The target was a DUF4406 domain-containing protein from Dyadobacter.

Target sequence: MKKIYISGKITGVPIEQARAKFAEAERILMCSGMDPVNPMKNGLPETASWKEHMVEDIEMLLDCQAILMLSCWRTSKGAKIKKAIAEQMGMEILTFKERNIDQKNSGAIRQS

Starting nanobody, numbered sequentially along the chain: QVQLVESGGGLVQAGGSLRLSCAVSGRTSDIYIVGWFRQAPGKEREFVATIKWSNGRTLYADSVKGRFTISRDTAKNMVFLQMNSLKIEDTALYYCAVLEKRGPGAFTIPESYNYWGQGTQVTVSS

Modelled complex:
Amino acid sequence: MKKIYISGKITGVPIEQARAKFAEAERILMCSGMDPVNPMKNGLPETASWKEHMVEDIEMLLDCQAILMLSCWRTSKGAKIKKAIAEQMGMEILTFKERNIDQKNSGAIRQS
Amino acid sequence: QVQLVESGGGLVQAGGSLRLSCAVSGRTSDIYIVGWFRQAPGKEREFVATIKWSNGRTLYADSVKGRFTISRDTAKNMVFLQMNSLKIEDTALYYCAVLEKRGPGAFTIPESYNYWGQGTQVTVSS
């Protein structure tokens, strides 16, 4: 099963909101027959530093074949760094943007 | 199953050093993380240090950073805790514990761990 690292903004987002975004991406990937890797589940305590999180998360990323960039990644230094690593490692870069191309005339932004 | 036996505890003066050992036996192919925890009388069991079995990466409690070093010998299935600059506050029963697989819990929470040793007493005197 293909391992897909989920990358997006965590720092500066209410923790439960971040958990929900990453859990939704996790569910979508599992329904698509993929193996999601969710950094919100990296096992570190909530008091761990940004550096400690980055080290653990990069280790998790390097075990994956692809990275999924959530729409919030552009405002996240950590997500930008992980995208750059994934690019240099030749990983596939994925998004959910295809659903936002549907012809429904809606003002809502969709991540799935 | 996995069995854990701690050793190396004892009585030591403040400022001194001790080296704890944890022998891991049984089904050792499933080791993900080995942790050291400690429990002082009347207190809850608290995280001290962890080491990832595969790559040796470590995590320390703030109270022991710079004084304690966790290490492992994968060939002998041993984990060590080198304790330097010991303080009276380090007095506790020290346990090693094994976490077999990444799960939803934090590495610093005792409830995340599958197997525990019986503990070895460390007593730091003034």

Every structure and outcome here was predicted by computer, and none was confirmed by experiment.

The first step set R57G against the starting nanobody, the initial template: predicted binding was weaker. In CDR2, R57 had rested on target V55 and formed salt bridges with target E56 and E59. Glycine offered neither charge nor a side chain to pack, which probably explained why the variant had no reliable binding pose.

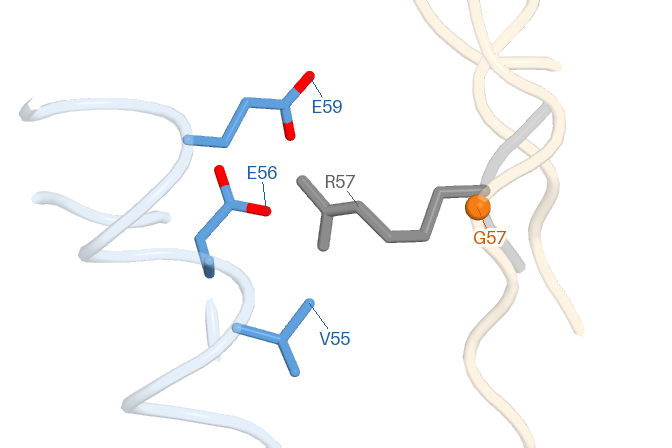
R57G is shown near V55, E56 and E59, with the old side chain in gray, the new residue in orange and the target's residues in blue. In every panel, a dashed line is a polar contact in that particular model; some don't hold up in repeat predictions, and the text doesn't count them.

For the R102E variant, the modelled interface bound worse than the template's. R102 in CDR3 had hydrogen-bonded to the target's N42 backbone, paired with its E56 and lain against its M60. The variant could not be placed with confidence, plausibly because glutamate turned attraction to E56 into repulsion.

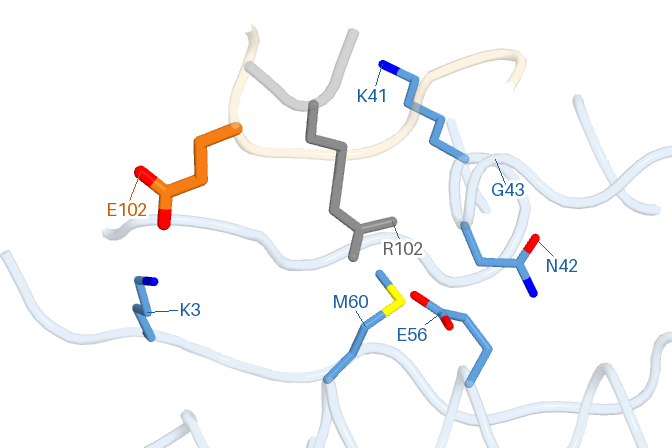
R102E is overlaid on the template's pose near target N42, E56 and M60.

The F107L variant was expected to bind more weakly than the template. F107 in CDR3 had lain against target G43, their backbones joined by a hydrogen bond. Glycine leaves the main chain exposed to a flat ring, and branched leucine may have covered it less well. The new pose was uncertain.

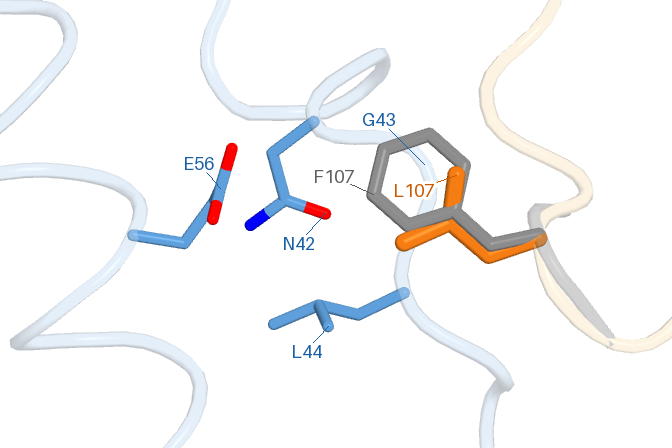
F107L is overlaid on the template's pose beside target G43, L44 and E56.

Grafting N55R+R57Y onto the template loosened its predicted grip. In CDR2, N55 had hydrogen-bonded to target E59, also a salt-bridge partner of R57. No dependable pose emerged. An arginine at 55 apparently could not stand in for the one at 57, although the two mutations' effects could not be separated.

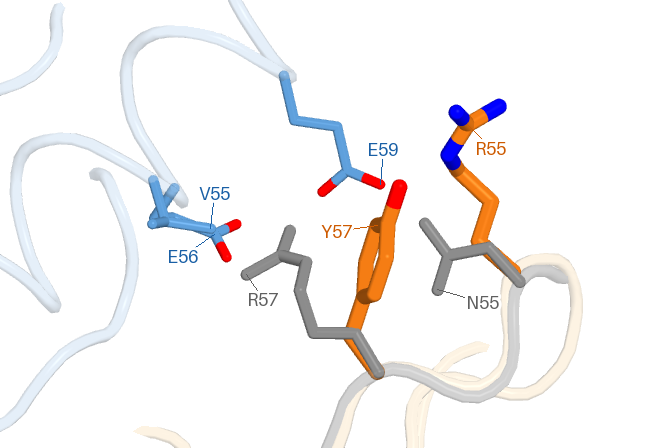
N55R+R57Y is overlaid on the template's pose near target V55, E56 and E59.

With Y32W engineered in, the nanobody was predicted to be a looser partner than the template. Y32 in CDR1 had only grazed target E56, and the variant's placement was unresolved. So faint a contact did not explain the loss.

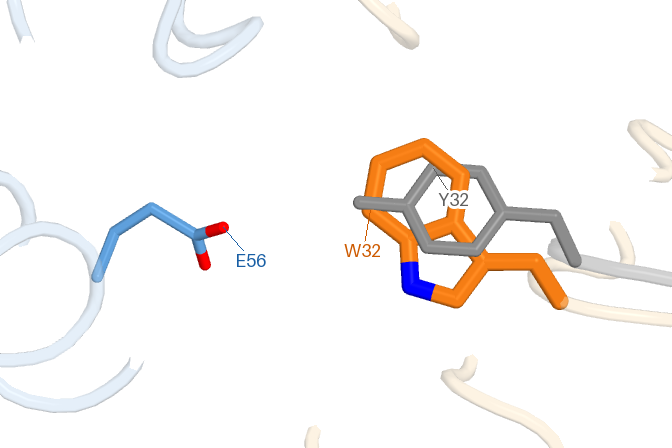
Y32W is shown beside target E56.

The computation for F107T gave weaker binding than the template. Threonine could in principle keep the backbone hydrogen bond to target G43, but its short side chain probably could not replace the ring's packing. No convincing pose was found.

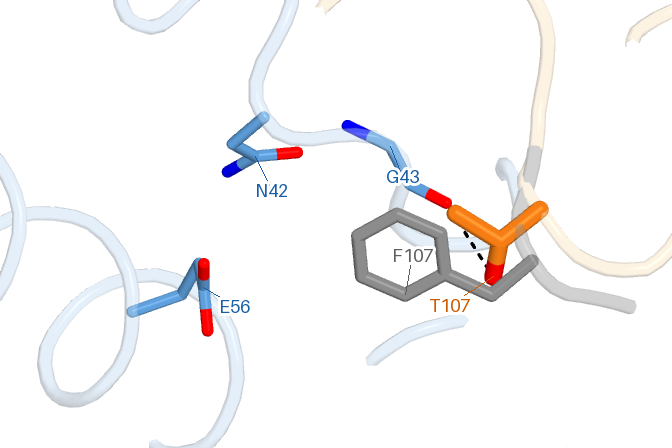
F107T is shown with target N42, G43 and E56.

The next step set N55I against the template: predicted binding was stronger. Binder residue 55 gave up its hydrogen bond to target E59, which isoleucine merely brushed. An exposed hydrogen bond competes with water and may have been worth little, but the contacts did not account for the gain. N55I entered the template.

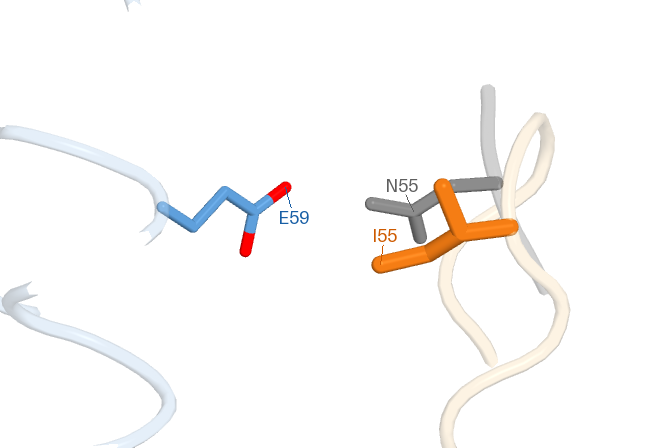
N55I is shown beside target E59.

For the R57L variant, the modelled interface bound worse than the new template's, and its geometry was uncertain. Leucine might have suited target V55, but it could not reproduce arginine's salt bridges to target E56 and E59. Hydrophobic bulk alone seemed insufficient here.

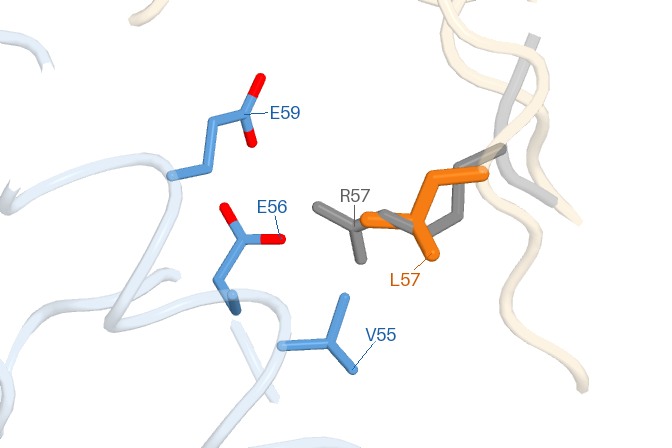
R57L is shown with target V55, E56 and E59.

The F107D variant was expected to bind far more weakly than the template, in which the ring now lay against target E56 as well as G43. Aspartate removed that packing surface and probably brought a negative charge close to E56. It yielded no trustworthy pose.

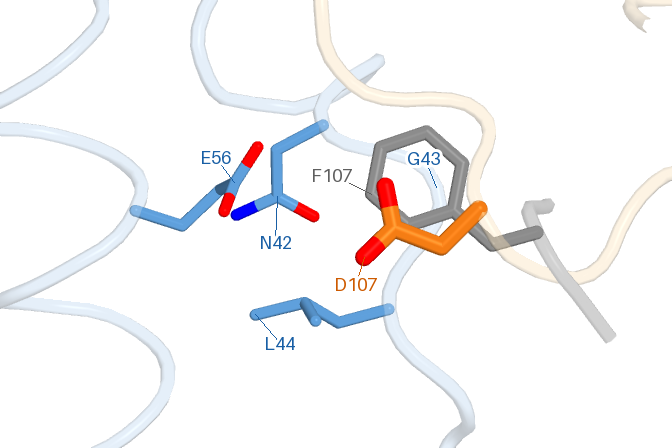
F107D is shown with target G43, L44 and E56.

Grafting R57H onto the template loosened its computed grip and left the pose in doubt. Histidine is shorter than arginine and mostly uncharged at neutral pH, so it probably could not sustain the salt bridges to target E56 and E59.

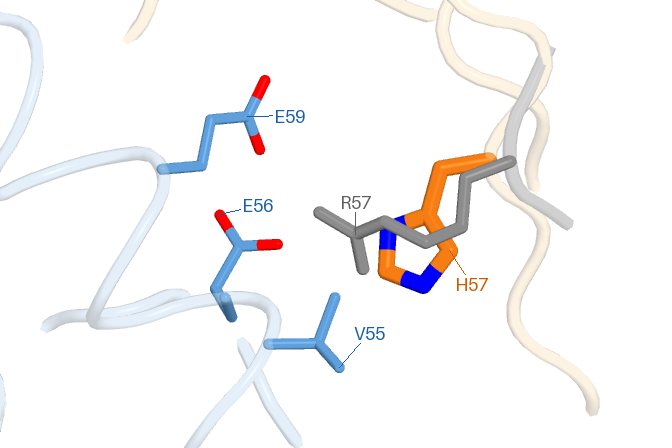
R57H is shown near target V55, E56 and E59.

With F107N built in, the nanobody was predicted to be a looser partner than the template, without a well-defined pose. Asparagine is neutral, so the loss suggested that removing the ring from target G43 and E56 was costly even without charge repulsion.

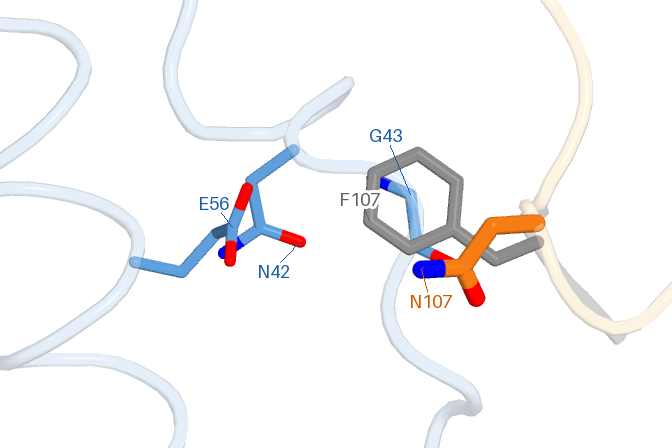
F107N is overlaid on the template's pose near target N42, G43 and E56.

The computation for Y32G+G103S gave weaker binding than the template. Binder Y32 had only skimmed target E56, as G103 in CDR3 had target K41, and the variant could not be reliably positioned. Adding or removing glycine can alter a loop's shape, but neither mutation could be singled out.

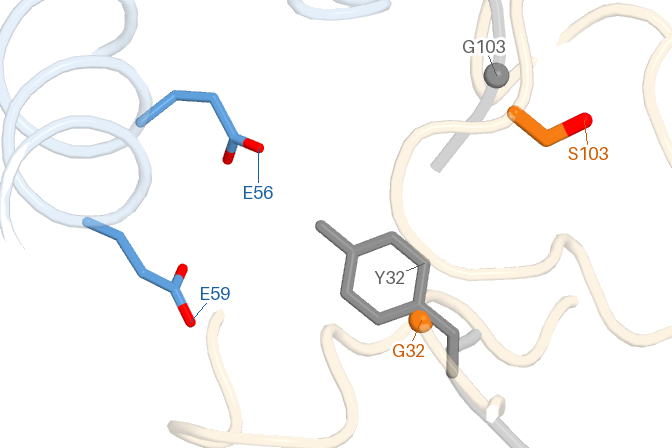
Y32G+G103S is shown with target E56 and E59.

The next step set A106L against the template: predicted binding was stronger. Alanine in CDR3 had hardly reached target G43, whereas leucine settled against it. The longer nonpolar side chain probably covered more of this target loop, next to binder F107. A106L joined N55I in the template.

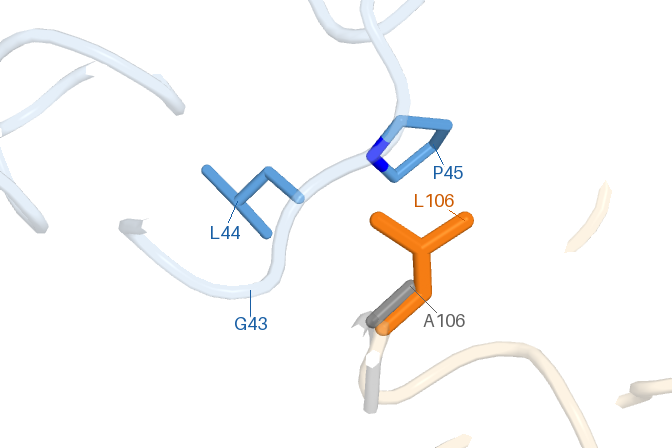
A106L is shown with target G43, L44 and P45.

For the L59Y variant, the modelled interface bound better than the template's. Leucine in CDR2 had met only target L44, while tyrosine also reached target P45, A48 and E52. A broad ring with a polar tip plausibly suited this nonpolar patch and its acidic edge, outweighing the loss of binder F107's contact with L44. L59Y was carried forward.

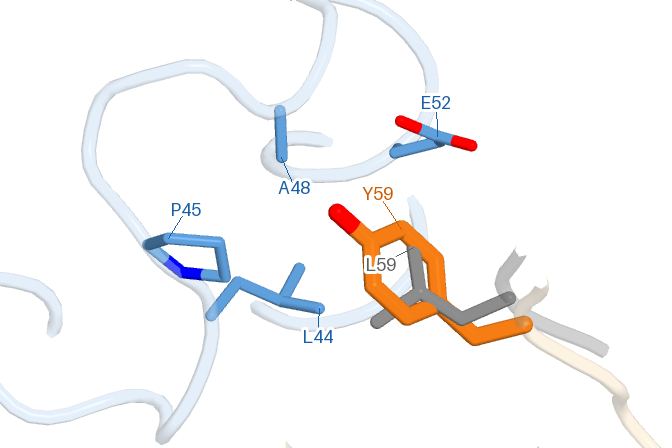
L59Y is shown with target L44, P45, A48 and E52.

The Y32F+S112N variant was expected to bind more strongly than the template. Binder residue 32 lost its faint touch on target E56, and residue 112 in CDR3 had no consistent target contact before or after. The contacts did not explain the gain, and neither mutation could be credited alone. Both were kept.

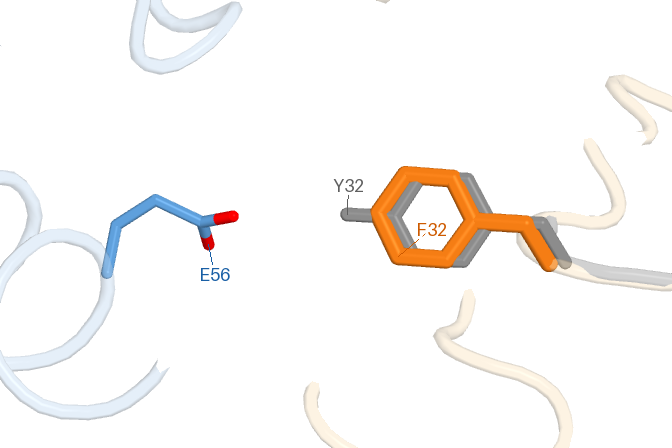
Y32F is shown beside target E56.

Grafting F107K onto the template greatly loosened its predicted grip. The phenylalanine had by then regained target L44, alongside G43 and E56. Lysine kept the backbone hydrogen bond and the L44 contact, but no longer packed against G43 or E56 and formed no salt bridge. New contacts from binder K52 to target E59 and binder P104 to target K41 evidently did not compensate.

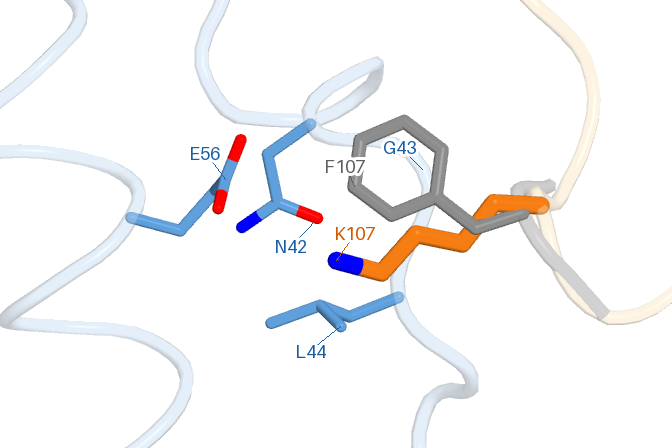
F107K is shown with target G43, L44 and E56.

With F107L engineered into this updated template, the nanobody was again predicted to be a looser partner. Leucine kept the hydrogen bond and packing with target G43 but lost target L44 and E56. Binder K52 gained packing against target E59, while binder L106 came away from target G43 and L44, suggesting that the ring had also helped seat its neighbor.

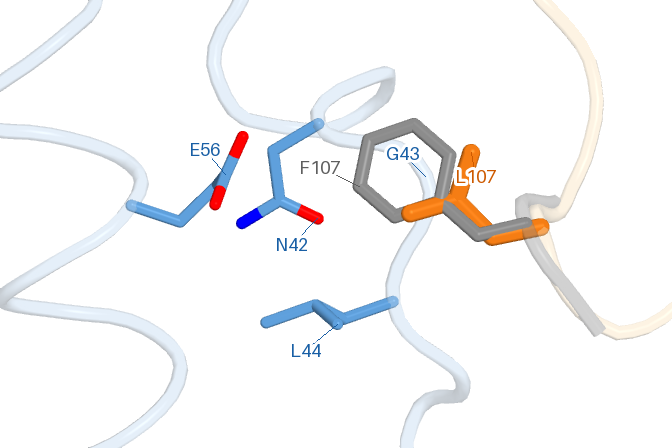
F107L is shown with target N42, G43, L44 and E56.

The best design carried Y32F+N55I+L59Y+A106L+S112N and was predicted to bind far more strongly than the starting nanobody, through a confidently modelled interface.

Final sequence: QVQLVESGGGLVQAGGSLRLSCAVSGRTSDIFIVGWFRQAPGKEREFVATIKWSIGRTYYADSVKGRFTISRDTAKNMVFLQMNSLKIEDTALYYCAVLEKRGPGLFTIPENYNYWGQGTQVTVSS

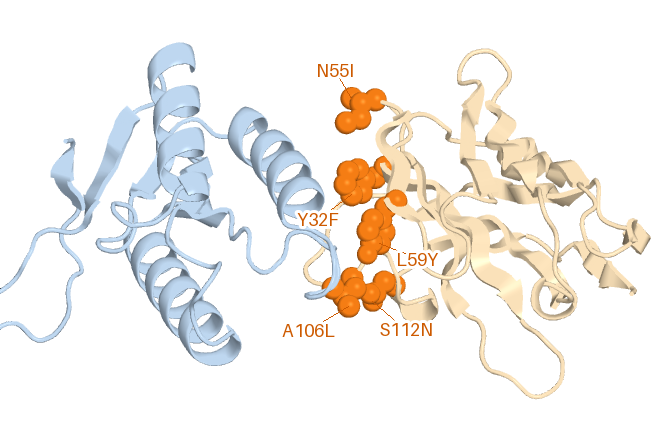
The final complex is shown with the target in pale blue, the binder in pale orange and the side chains that differ from the start as orange spheres.

The predictions favored a binder that met the target's acidic helix with long, positively charged side chains. Binder K52, R57 and R102 each formed salt bridges with target E56 and E59, and the arginines also lay against target V55 and M60. K52 was never varied, but every replacement tried for either arginine fared worse.

Along the target's G43 to P45 loop, the predictions favored broad nonpolar cover from the binder: phenylalanine at 107 with its backbone bonded to G43, leucine at 106, and tyrosine at 59 reaching on to target A48 and E52. The unchanged binder T108 added contact with P45. At the margins, isoleucine was preferred to asparagine at binder position 55, while F32 and N112 were supported only as a pair. The predictions argued against tryptophan at 32, removing the charge at 57, reversing it at 102 and, above all, trading the ring at 107 for a charged side chain.